Mutating an antibody Fv against a death-on-curing family toxin

The target was a type II toxin-antitoxin system death-on-curing family toxin from Coriobacteriia, possibly a single domain of it: MIRPIEPLDKETILEIHRRKIAHFGGLDGVRDEGLLEAALAQPWQGFGGTELYPSIEEKAARLGYEVISQHPFADGNKRTGAAVIGVLLRAHGYRFKPRTEEFYDMVYGIADGSKSYDDLVSFVRANALR

The starting Fv, with VH and VL each numbered sequentially: VH: QVQLQQSGAELVRPGTSVKISCKASGYGIRFYWIGWVKQRPGHGLEWIGDIFLFNGNTNYNEKFKGKATLTADTSSSTAYMQLSSLTSEDSAVYFCATGRGGLAYWGQGTTLTVSS VL: DIQMTQSSSSFSVSLGDRTTITCKASEDIDSKVAWFQQKPGNAPRLLISGAGKLQTGVPSRFSGSGSGKDYTLSITSLQTEDVATYYCQQLKRPPSTFGGGTKLEIK

Predicted complex (target, then binder):
Amino acid sequence: MIRPIEPLDKETILEIHRRKIAHFGGLDGVRDEGLLEAALAQPWQGFGGTELYPSIEEKAARLGYEVISQHPFADGNKRTGAAVIGVLLRAHGYRFKPRTEEFYDMVYGIADGSKSYDDLVSFVRANALR
Amino acid sequence: QVQLQQSGAELVRPGTSVKISCKASGYGIRFYWIGWVKQRPGHGLEWIGDIFLFNGNTNYNEKFKGKATLTADTSSSTAYMQLSSLTSEDSAVYFCATGRGGLAYWGQGTTLTVSS
Amino acid sequence: DIQMTQSSSSFSVSLGDRTTITCKASEDIDSKVAWFQQKPGNAPRLLISGAGKLQTGVPSRFSGSGSGKDYTLSITSLQTEDVATYYCQQLKRPPSTFGGGTKLEIK
Repeated sequence: MIRPIEPLDKETILEIHRRKIAHFGGLDGVRDEGLLEAALAQPWQGFGGTELYPSIEEKAARLGYEVISQHPFADGNKRTGAAVIGVLLRAHGYRFKPRTEEFYDMVYGIADGSKSYDDLVSFVRANALR
Repeated sequence: QVQLQQSGAELVRPGTSVKISCKASGYGIRFYWIGWVKQRPGHGLEWIGDIFLFNGNTNYNEKFKGKATLTADTSSSTAYMQLSSLTSEDSAVYFCATGRGGLAYWGQGTTLTVSS
Repeated sequence: DIQMTQSSSSFSVSLGDRTTITCKASEDIDSKVAWFQQKPGNAPRLLISGAGKLQTGVPSRFSGSGSGKDYTLSITSLQTEDVATYYCQQLKRPPSTFGGGTKLEIK
């Protein structure tokens, strides 16, 4: 039986965000509830019996990308977006241990627009190990 | 295994509304999109729209906006399709269907007859 | 909308023969196509997804192929239970659309 990939619930991402703010500082809280809800929903979009992002790598990259690029939180969007990629992958049996410098460069590139979603998917695939 | 059980046949008058149910069961079923498909006698298949059981998000074929309204009861894993302002053109068999890489699981179909 | 055209509305085929059913998309759909079998009074049955991926429980005499705009469903040794109407479905972009169907009959 093929098990569906489960969405990351809102309470989990809020807890990840709270921990990142507590550790690294910044303003707590959600800046835009609509953007947060959209970011959580985007990886599971589909139609007619198919999904736009069928693999766990694609879903994790889409979630991280939306959080980093759309800024649903007051602060800590880069840190939170980076963290949710790893959380979602590990929840589905993957190890995700990219080189720290490369991952930071990817995340900052998404935030400033120099890296695309496709760049992030490729990065996740190269660094997600079973 | 995913299973879909639809409500029974409906005979209704023009201008009324009807609500068809699709009860879904199976492991992880609340993480499936439930699609709705129309089939008239002698016609092919038309995709009406989909609803995600987890959060109620919908996608509609523009042709059916205003005709069909998709809702879900997450706690019972039941999708609903309401068809409004019924005419003879709405007489058809309506299927719910789902899957992860194609519509692998289908309900038995619900025959709607709109007659004066 | 992407149009899916099944050029033949029906075929008559002898038992044991090979047959193919074709489906043409109005634009490149990148193999995002599914094939269904439907018998009278029943729901459609998914046979093939992703242009060529055979579904569990579907006999190996069924196969799918194609790319771009042009796709085929093949049955290599027709059985009596294969008498049905066959539909293609594109899954490239919404709205998802189906071909008009091809009815397979025994001569």

All structures and binding outcomes here were computed, not measured.

The first trial paired VL Arg93→Ser with VL Pro94→Ala in CDR-L3. Arg93 only grazed the target's Phe47, while Pro94 rested against it. The pair was predicted to weaken binding and was dropped. Ser93 still grazed Phe47 and Ala94 still lay against it, so the contacts did not explain the loss, and neither mutation could be blamed individually.

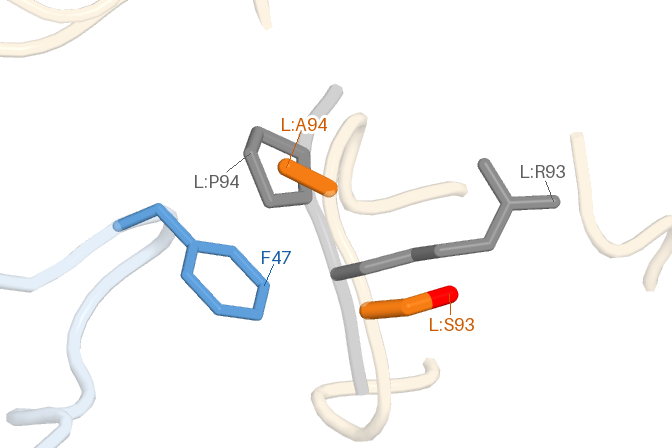
VL Arg93→Ser and Pro94→Ala beside the target's Phe47, with old side chains in gray, new ones in orange and target residues in blue. Each close-up shows one of several predicted models, with close polar atoms joined by dashes; only those that persist from model to model count as bonds in the text.

The second trial made VL Ser96→Ile, at another position touching the target's Phe47. The predicted effect was neutral, so the starting design stayed. Ile96 kept the contact, and VH Gly101 gained a backbone hydrogen bond with the target's Gly49. However, VH Trp47 lost the target's Phe47 and Gly48, and VL Gln89 lost its hydrogen bond to Gly48. The branched side chain may have displaced its neighbours enough to cancel any hydrophobic gain.

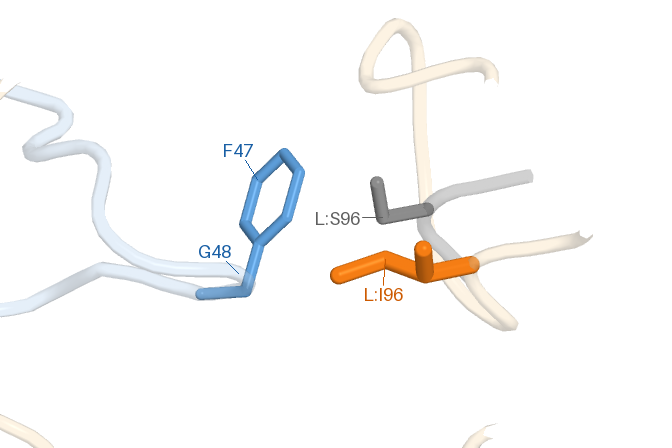
VL Ser96→Ile with the target's Phe47 and Gly48.

Next came VL Pro94→Tyr alone, replacing the proline that lay against the target's Phe47. It was predicted to weaken binding severely and was discarded. The variant could not be placed reliably on the target, leaving no contacts to interpret. Aromatic rings often pair well, but a broad, rigid ring may not have fitted in this corner.

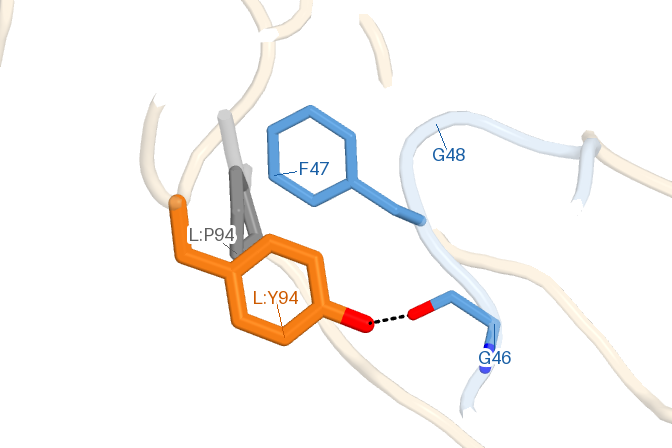
VL Pro94→Tyr with the target's Gly46, Phe47 and Gly48.

The fourth trial turned to CDR-H3 with VH Leu103→Asn. The leucine lay across the target's Gly48 and Gly49. Predicted binding was essentially unchanged, and the mutation was not kept. Asn103 only brushed Gly49, and the Fv shifted on the target. VH Trp33 traded its hydrogen bond to the backbone of the target's Trp44 for one to Ala41 and settled against both residues, while VH Phe31 lost the target's Glu6 and VH Trp47 lost Gly48. The gains and losses may have balanced, or the leucine may have contributed little.

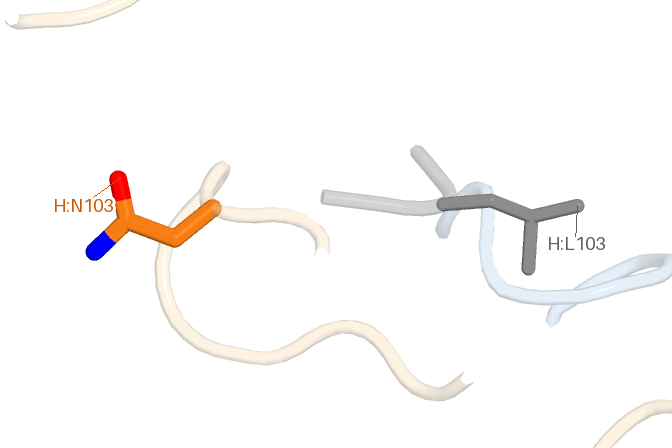
VH Leu103→Asn, with the old binder laid onto the new pose and no target residue near enough to draw.

The fifth trial combined VH Phe54→Leu with VL Pro94→Lys. Phe54 contacted the target's Pro7, and Pro94 its Phe47. The predicted effect was positive, and this became the best design so far. Leu54 had no lasting contact, while Lys94 lay against Phe47. VH Phe31 moved from the target's Glu6 to Trp44, VH Tyr27 picked up Glu6, and VH Phe52 reached Ala41. A smaller residue at VH 54 may have let the nearby rings settle, and lysine's flexible carbon chain can lie along an aromatic face. Since the mutations came together, neither could take the credit.

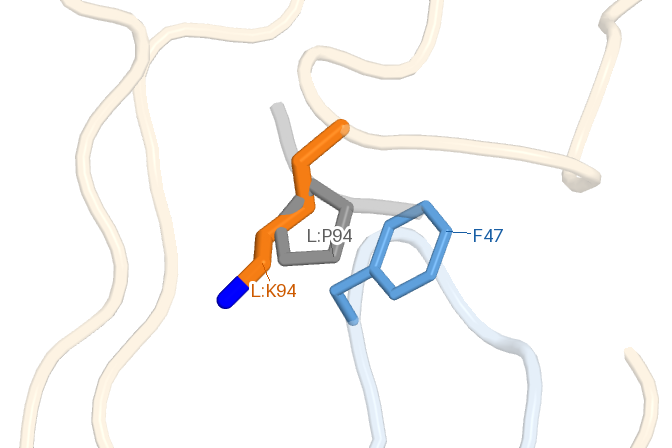
VL Pro94→Lys next to the target's Phe47.

On that new background, the sixth trial made VH Asn55→Ser and VL Arg93→Phe. Both old residues were marginal, with Asn55 brushing the target's Ala41 and Arg93 its Phe47. Together the mutations were predicted to weaken binding sharply, and they were set aside. Ser55 had no persistent contact, and Phe93 still only skimmed Phe47. Such small contact changes did not account for so large a drop.

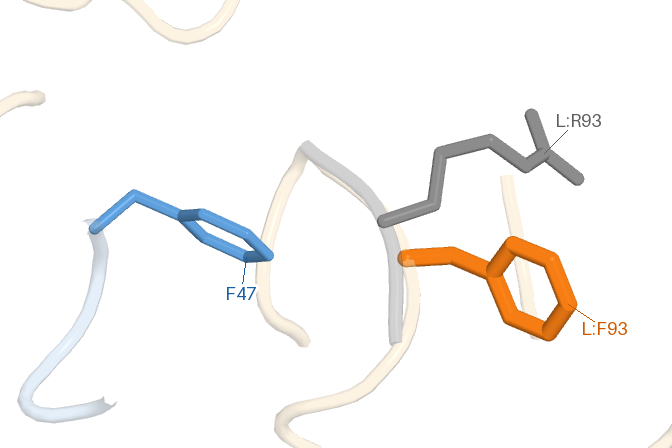
VL Arg93→Phe, one of the paired mutations, near the target's Phe47.

The seventh trial took VL Arg93→Phe by itself, again replacing the arginine that grazed the target's Phe47. This time the predicted effect was negligible, and the best design so far was unchanged. Phe93 remained at the fringe of the interface. That pointed to VH Asn55→Ser, alone or in combination, as the source of the previous loss, perhaps because the asparagine helped shape CDR-H2.

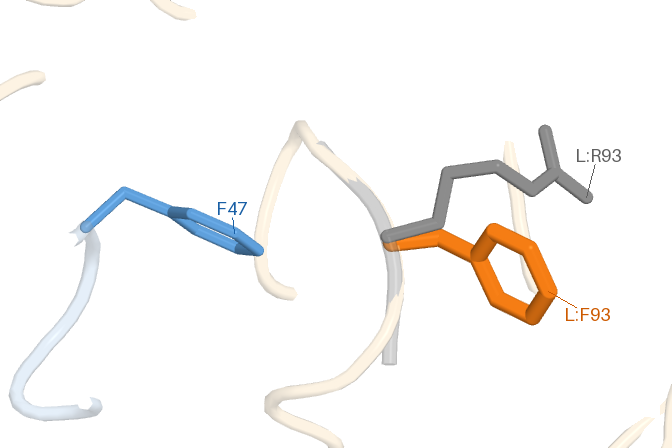
VL Arg93→Phe on its own, with the target's Phe47.

In the eighth trial, VH Gly101→Phe altered a residue whose backbone was hydrogen bonded to the backbone of the target's Gly49. The predicted effect was strongly negative, so the glycine stayed. No dependable binding pose emerged. A hydrogen bond between backbones requires the chains to approach closely, and a large ring probably got in the way.

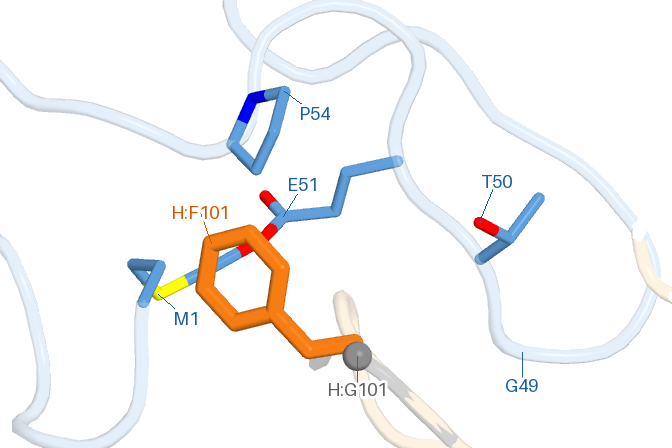
VH Gly101→Phe laid onto the earlier design's pose, with the target's Met1, Gly49, Thr50, Glu51 and Pro54.

The ninth trial made VH Phe31→Tyr in CDR-H1, where the ring sat against the target's Pro7 and Trp44. It left predicted binding about where it was and was not adopted. Tyr31 touched the same residues, while VH Phe52 lost the target's Ala41. The added hydroxyl apparently found nothing useful to do on this largely nonpolar patch.

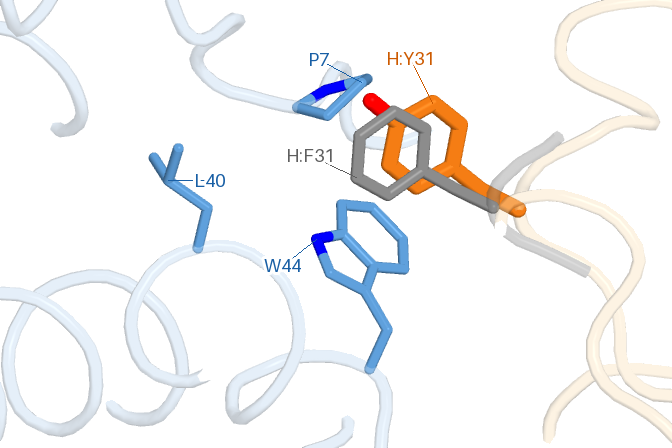
VH Phe31→Tyr with the target's Pro7, Leu40 and Trp44.

The tenth trial returned to the leucine over the target's Gly48 and Gly49 with VH Leu103→Tyr. This mutation was predicted to strengthen binding and joined the best design so far. Tyr103 touched the same glycines, so no new partner explained the gain. Glycines leave the backbone exposed, and a flat ring may have covered it better than either a branched leucine or a small, polar asparagine.

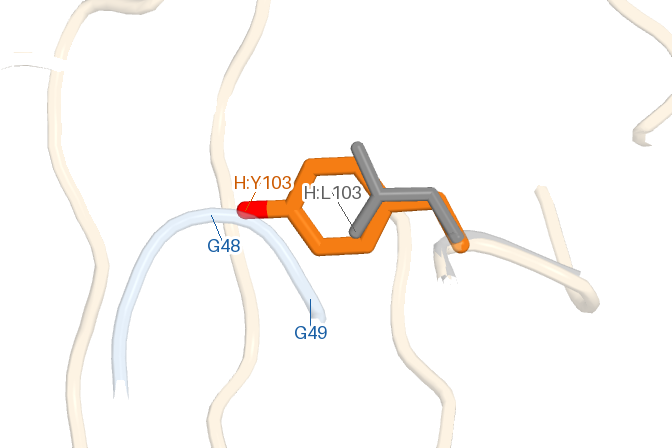
VH Leu103→Tyr against the target's Gly48 and Gly49.

The eleventh trial made VH Gly101→Ala, at the backbone hydrogen bond with the target's Gly49. The prediction showed no appreciable change, and the glycine was retained. Ala101 preserved the bond, VH Arg100 formed a salt bridge with the target's Glu51, and VH Phe52 lost the target's Ala41. There seemed to be room here for a methyl group but not a phenyl ring. The salt bridge brought no net benefit, perhaps because water competes well for charged groups.

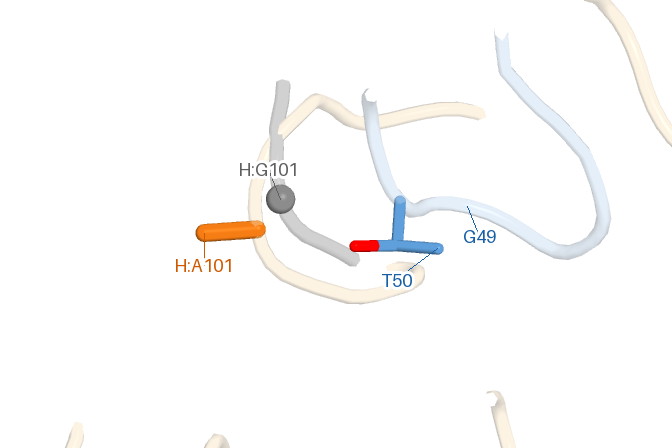
VH Gly101→Ala with the target's Gly49 and Thr50.

VH Phe31→Trp followed in the twelfth trial, enlarging the ring that contacted the target's Pro7 and Trp44. Its predicted effect was positive, and it was carried forward in the best design so far. Trp31 kept both partners and also reached the target's Asp9 and Leu40, although VH Phe52 lost Ala41. The fused rings probably filled more of this patch, supplying nonpolar surface that tyrosine's hydroxyl could not.

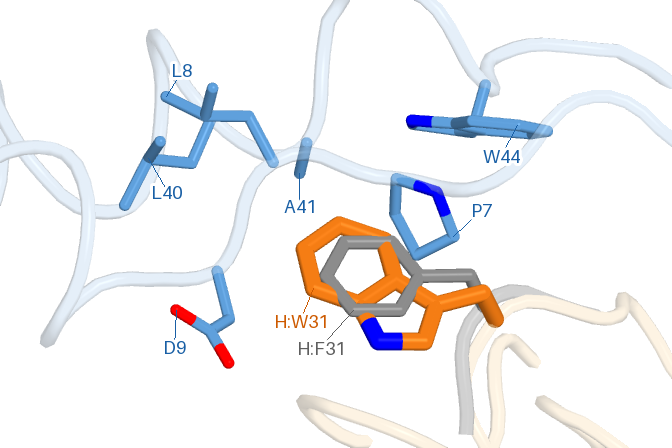
VH Phe31→Trp among the target's Pro7, Leu8, Asp9, Leu40, Ala41 and Trp44.

The thirteenth trial paired VH Asn59→Phe with VL Leu91→Phe. Asn59 was hydrogen bonded to the backbone of the target's Gly46, and Leu91 touched its Gly48 and Thr50. The pair was predicted to weaken binding greatly and was rejected. Phe59, whose side chain could not make that bond, only skimmed the target's Gln45, Gly46 and Phe47, and Phe91 kept just Thr50. VH Trp33 gained contact with Gly46 and VH Asp50 with Phe47, but VH Trp31 lost Asp9, VH Trp47 lost Phe47, and VH Gly101 lost its bond to Gly49. Either ring, or both, may have pushed the target's loop out of place.

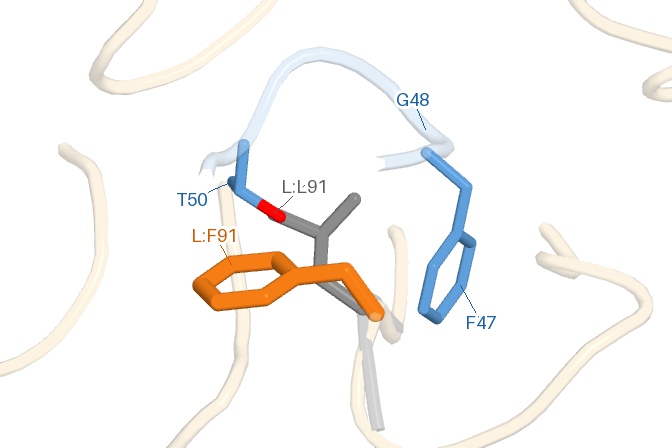
VL Leu91→Phe with the target's Phe47, Gly48 and Thr50.

In the fourteenth trial, VH Phe52→Trp enlarged another ring resting on the target's Trp44. A large negative effect was predicted, and Phe52 stayed. Trp52 touched the target's Ala41 as well as Trp44, but its neighbours rearranged. VH Trp31 gave up the target's Asp9 and Leu40 for Glu6, and VH Tyr27 moved from Glu6 to Arg3 and Pro4. The tryptophans at VH 31 and 52 probably competed for space, so enlarging one ring undid the fit of the other.

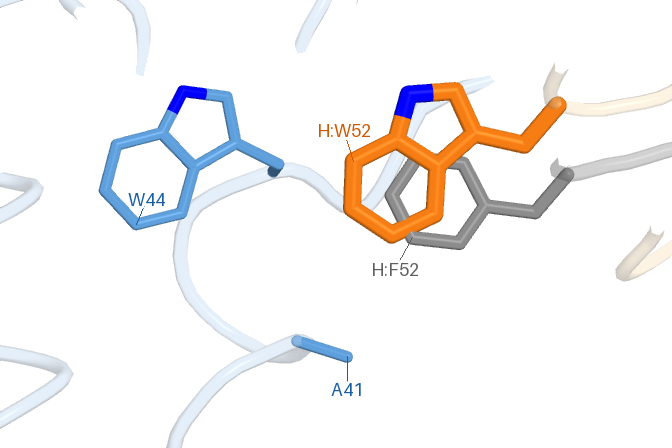
VH Phe52→Trp beside the target's Ala41 and Trp44.

The fifteenth trial made two conservative mutations, VL Leu91→Ile and VL Lys94→Arg. Leu91 contacted the target's Gly48 and Thr50, and Lys94 its Phe47. The predicted effect was strongly negative, and neither was kept. Arg94 held on to Phe47 and added a hydrogen bond to the backbone of the target's Gly46, but Ile91 touched only Thr50. VH Trp47 lost Phe47 and Gly48, and VH Asp50 lost its hydrogen bond to Gly48. The loosened hold on Gly48 likely outweighed the new bond, though either mutation could have caused it.

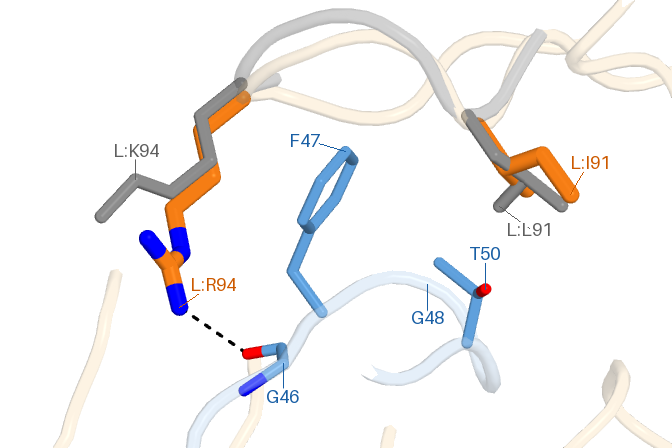
VL Leu91→Ile and Lys94→Arg with the target's Gly46, Phe47, Gly48 and Thr50.

The sixteenth trial combined VH Tyr27→Phe with VH Asn55→Gly. Tyr27 lay against the target's Glu6, and Asn55 lightly touched its Ala41. These mutations were predicted to weaken binding and were dropped. Neither new residue held a consistent contact. Tyrosine's hydroxyl may have suited the acidic Glu6, and glycine may have loosened CDR-H2, but the two effects could not be separated.

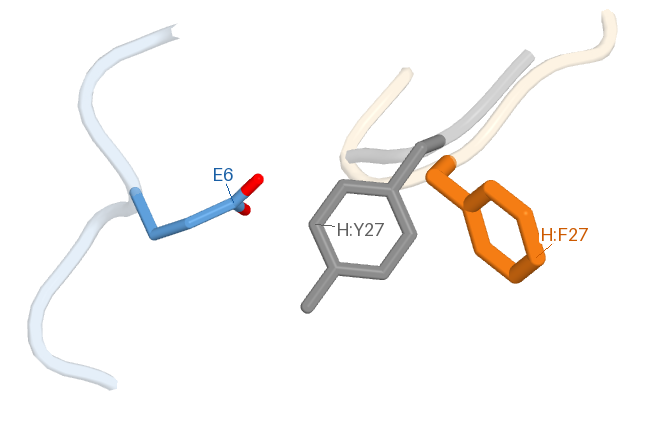
VH Tyr27→Phe near the target's Glu6.

The best design overall came from the twelfth trial and carried VH Phe31→Trp, Phe54→Leu and Leu103→Tyr, plus VL Pro94→Lys. It had a confidently modelled interface and was predicted to bind much more strongly than the start.

Its sequence: VH: QVQLQQSGAELVRPGTSVKISCKASGYGIRWYWIGWVKQRPGHGLEWIGDIFLLNGNTNYNEKFKGKATLTADTSSSTAYMQLSSLTSEDSAVYFCATGRGGYAYWGQGTTLTVSS VL: DIQMTQSSSSFSVSLGDRTTITCKASEDIDSKVAWFQQKPGNAPRLLISGAGKLQTGVPSRFSGSGSGKDYTLSITSLQTEDVATYYCQQLKRKPSTFGGGTKLEIK

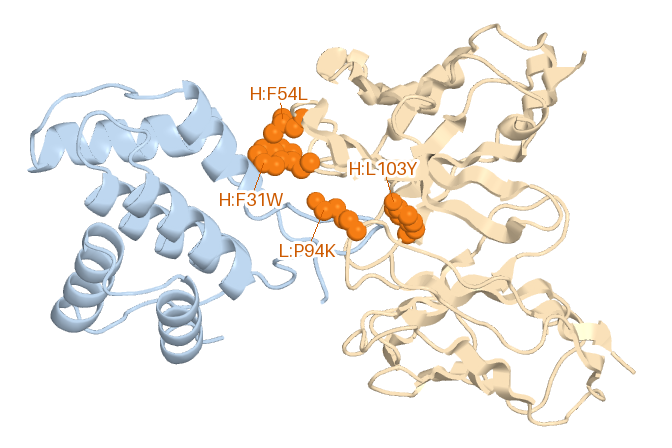
The whole final complex, with the target in pale blue, the binder in pale orange and side chains that differ from the start as orange spheres.

For this target, the predictions favored a close fit around the glycine-rich loop from Trp44 to Glu51, held largely through its backbone. Polar side chains at VH Trp33, Asp50 and Asn59 and VL Gln89 bonded to the backbone of the target's Trp44, Gly46 and Gly48, while the backbones of VH Gly101 and Gly102 met Gly49. VH 101 needed to stay small. A flat tyrosine at VH 103 covered the target's Gly48 and Gly49, VL Leu91 touched Gly48 and Thr50, and VH Trp47 with VL Lys94 and Ser96 surrounded Phe47. On the adjoining patch formed by the target's Pro7, Asp9, Leu40 and Trp44, the predictions favored tryptophan at VH 31, flanked by Phe52 and Tyr27.

They argued against tryptophan at VH 52 alongside Trp31, and against tyrosine at VL 94 or phenylalanine at VH 101. They also suggested leaving VH Asn55 and VL Leu91 alone, since every variant that changed either fared worse, though always alongside another mutation. Extra bulk was favored only where it left the existing hold on the target's loop intact.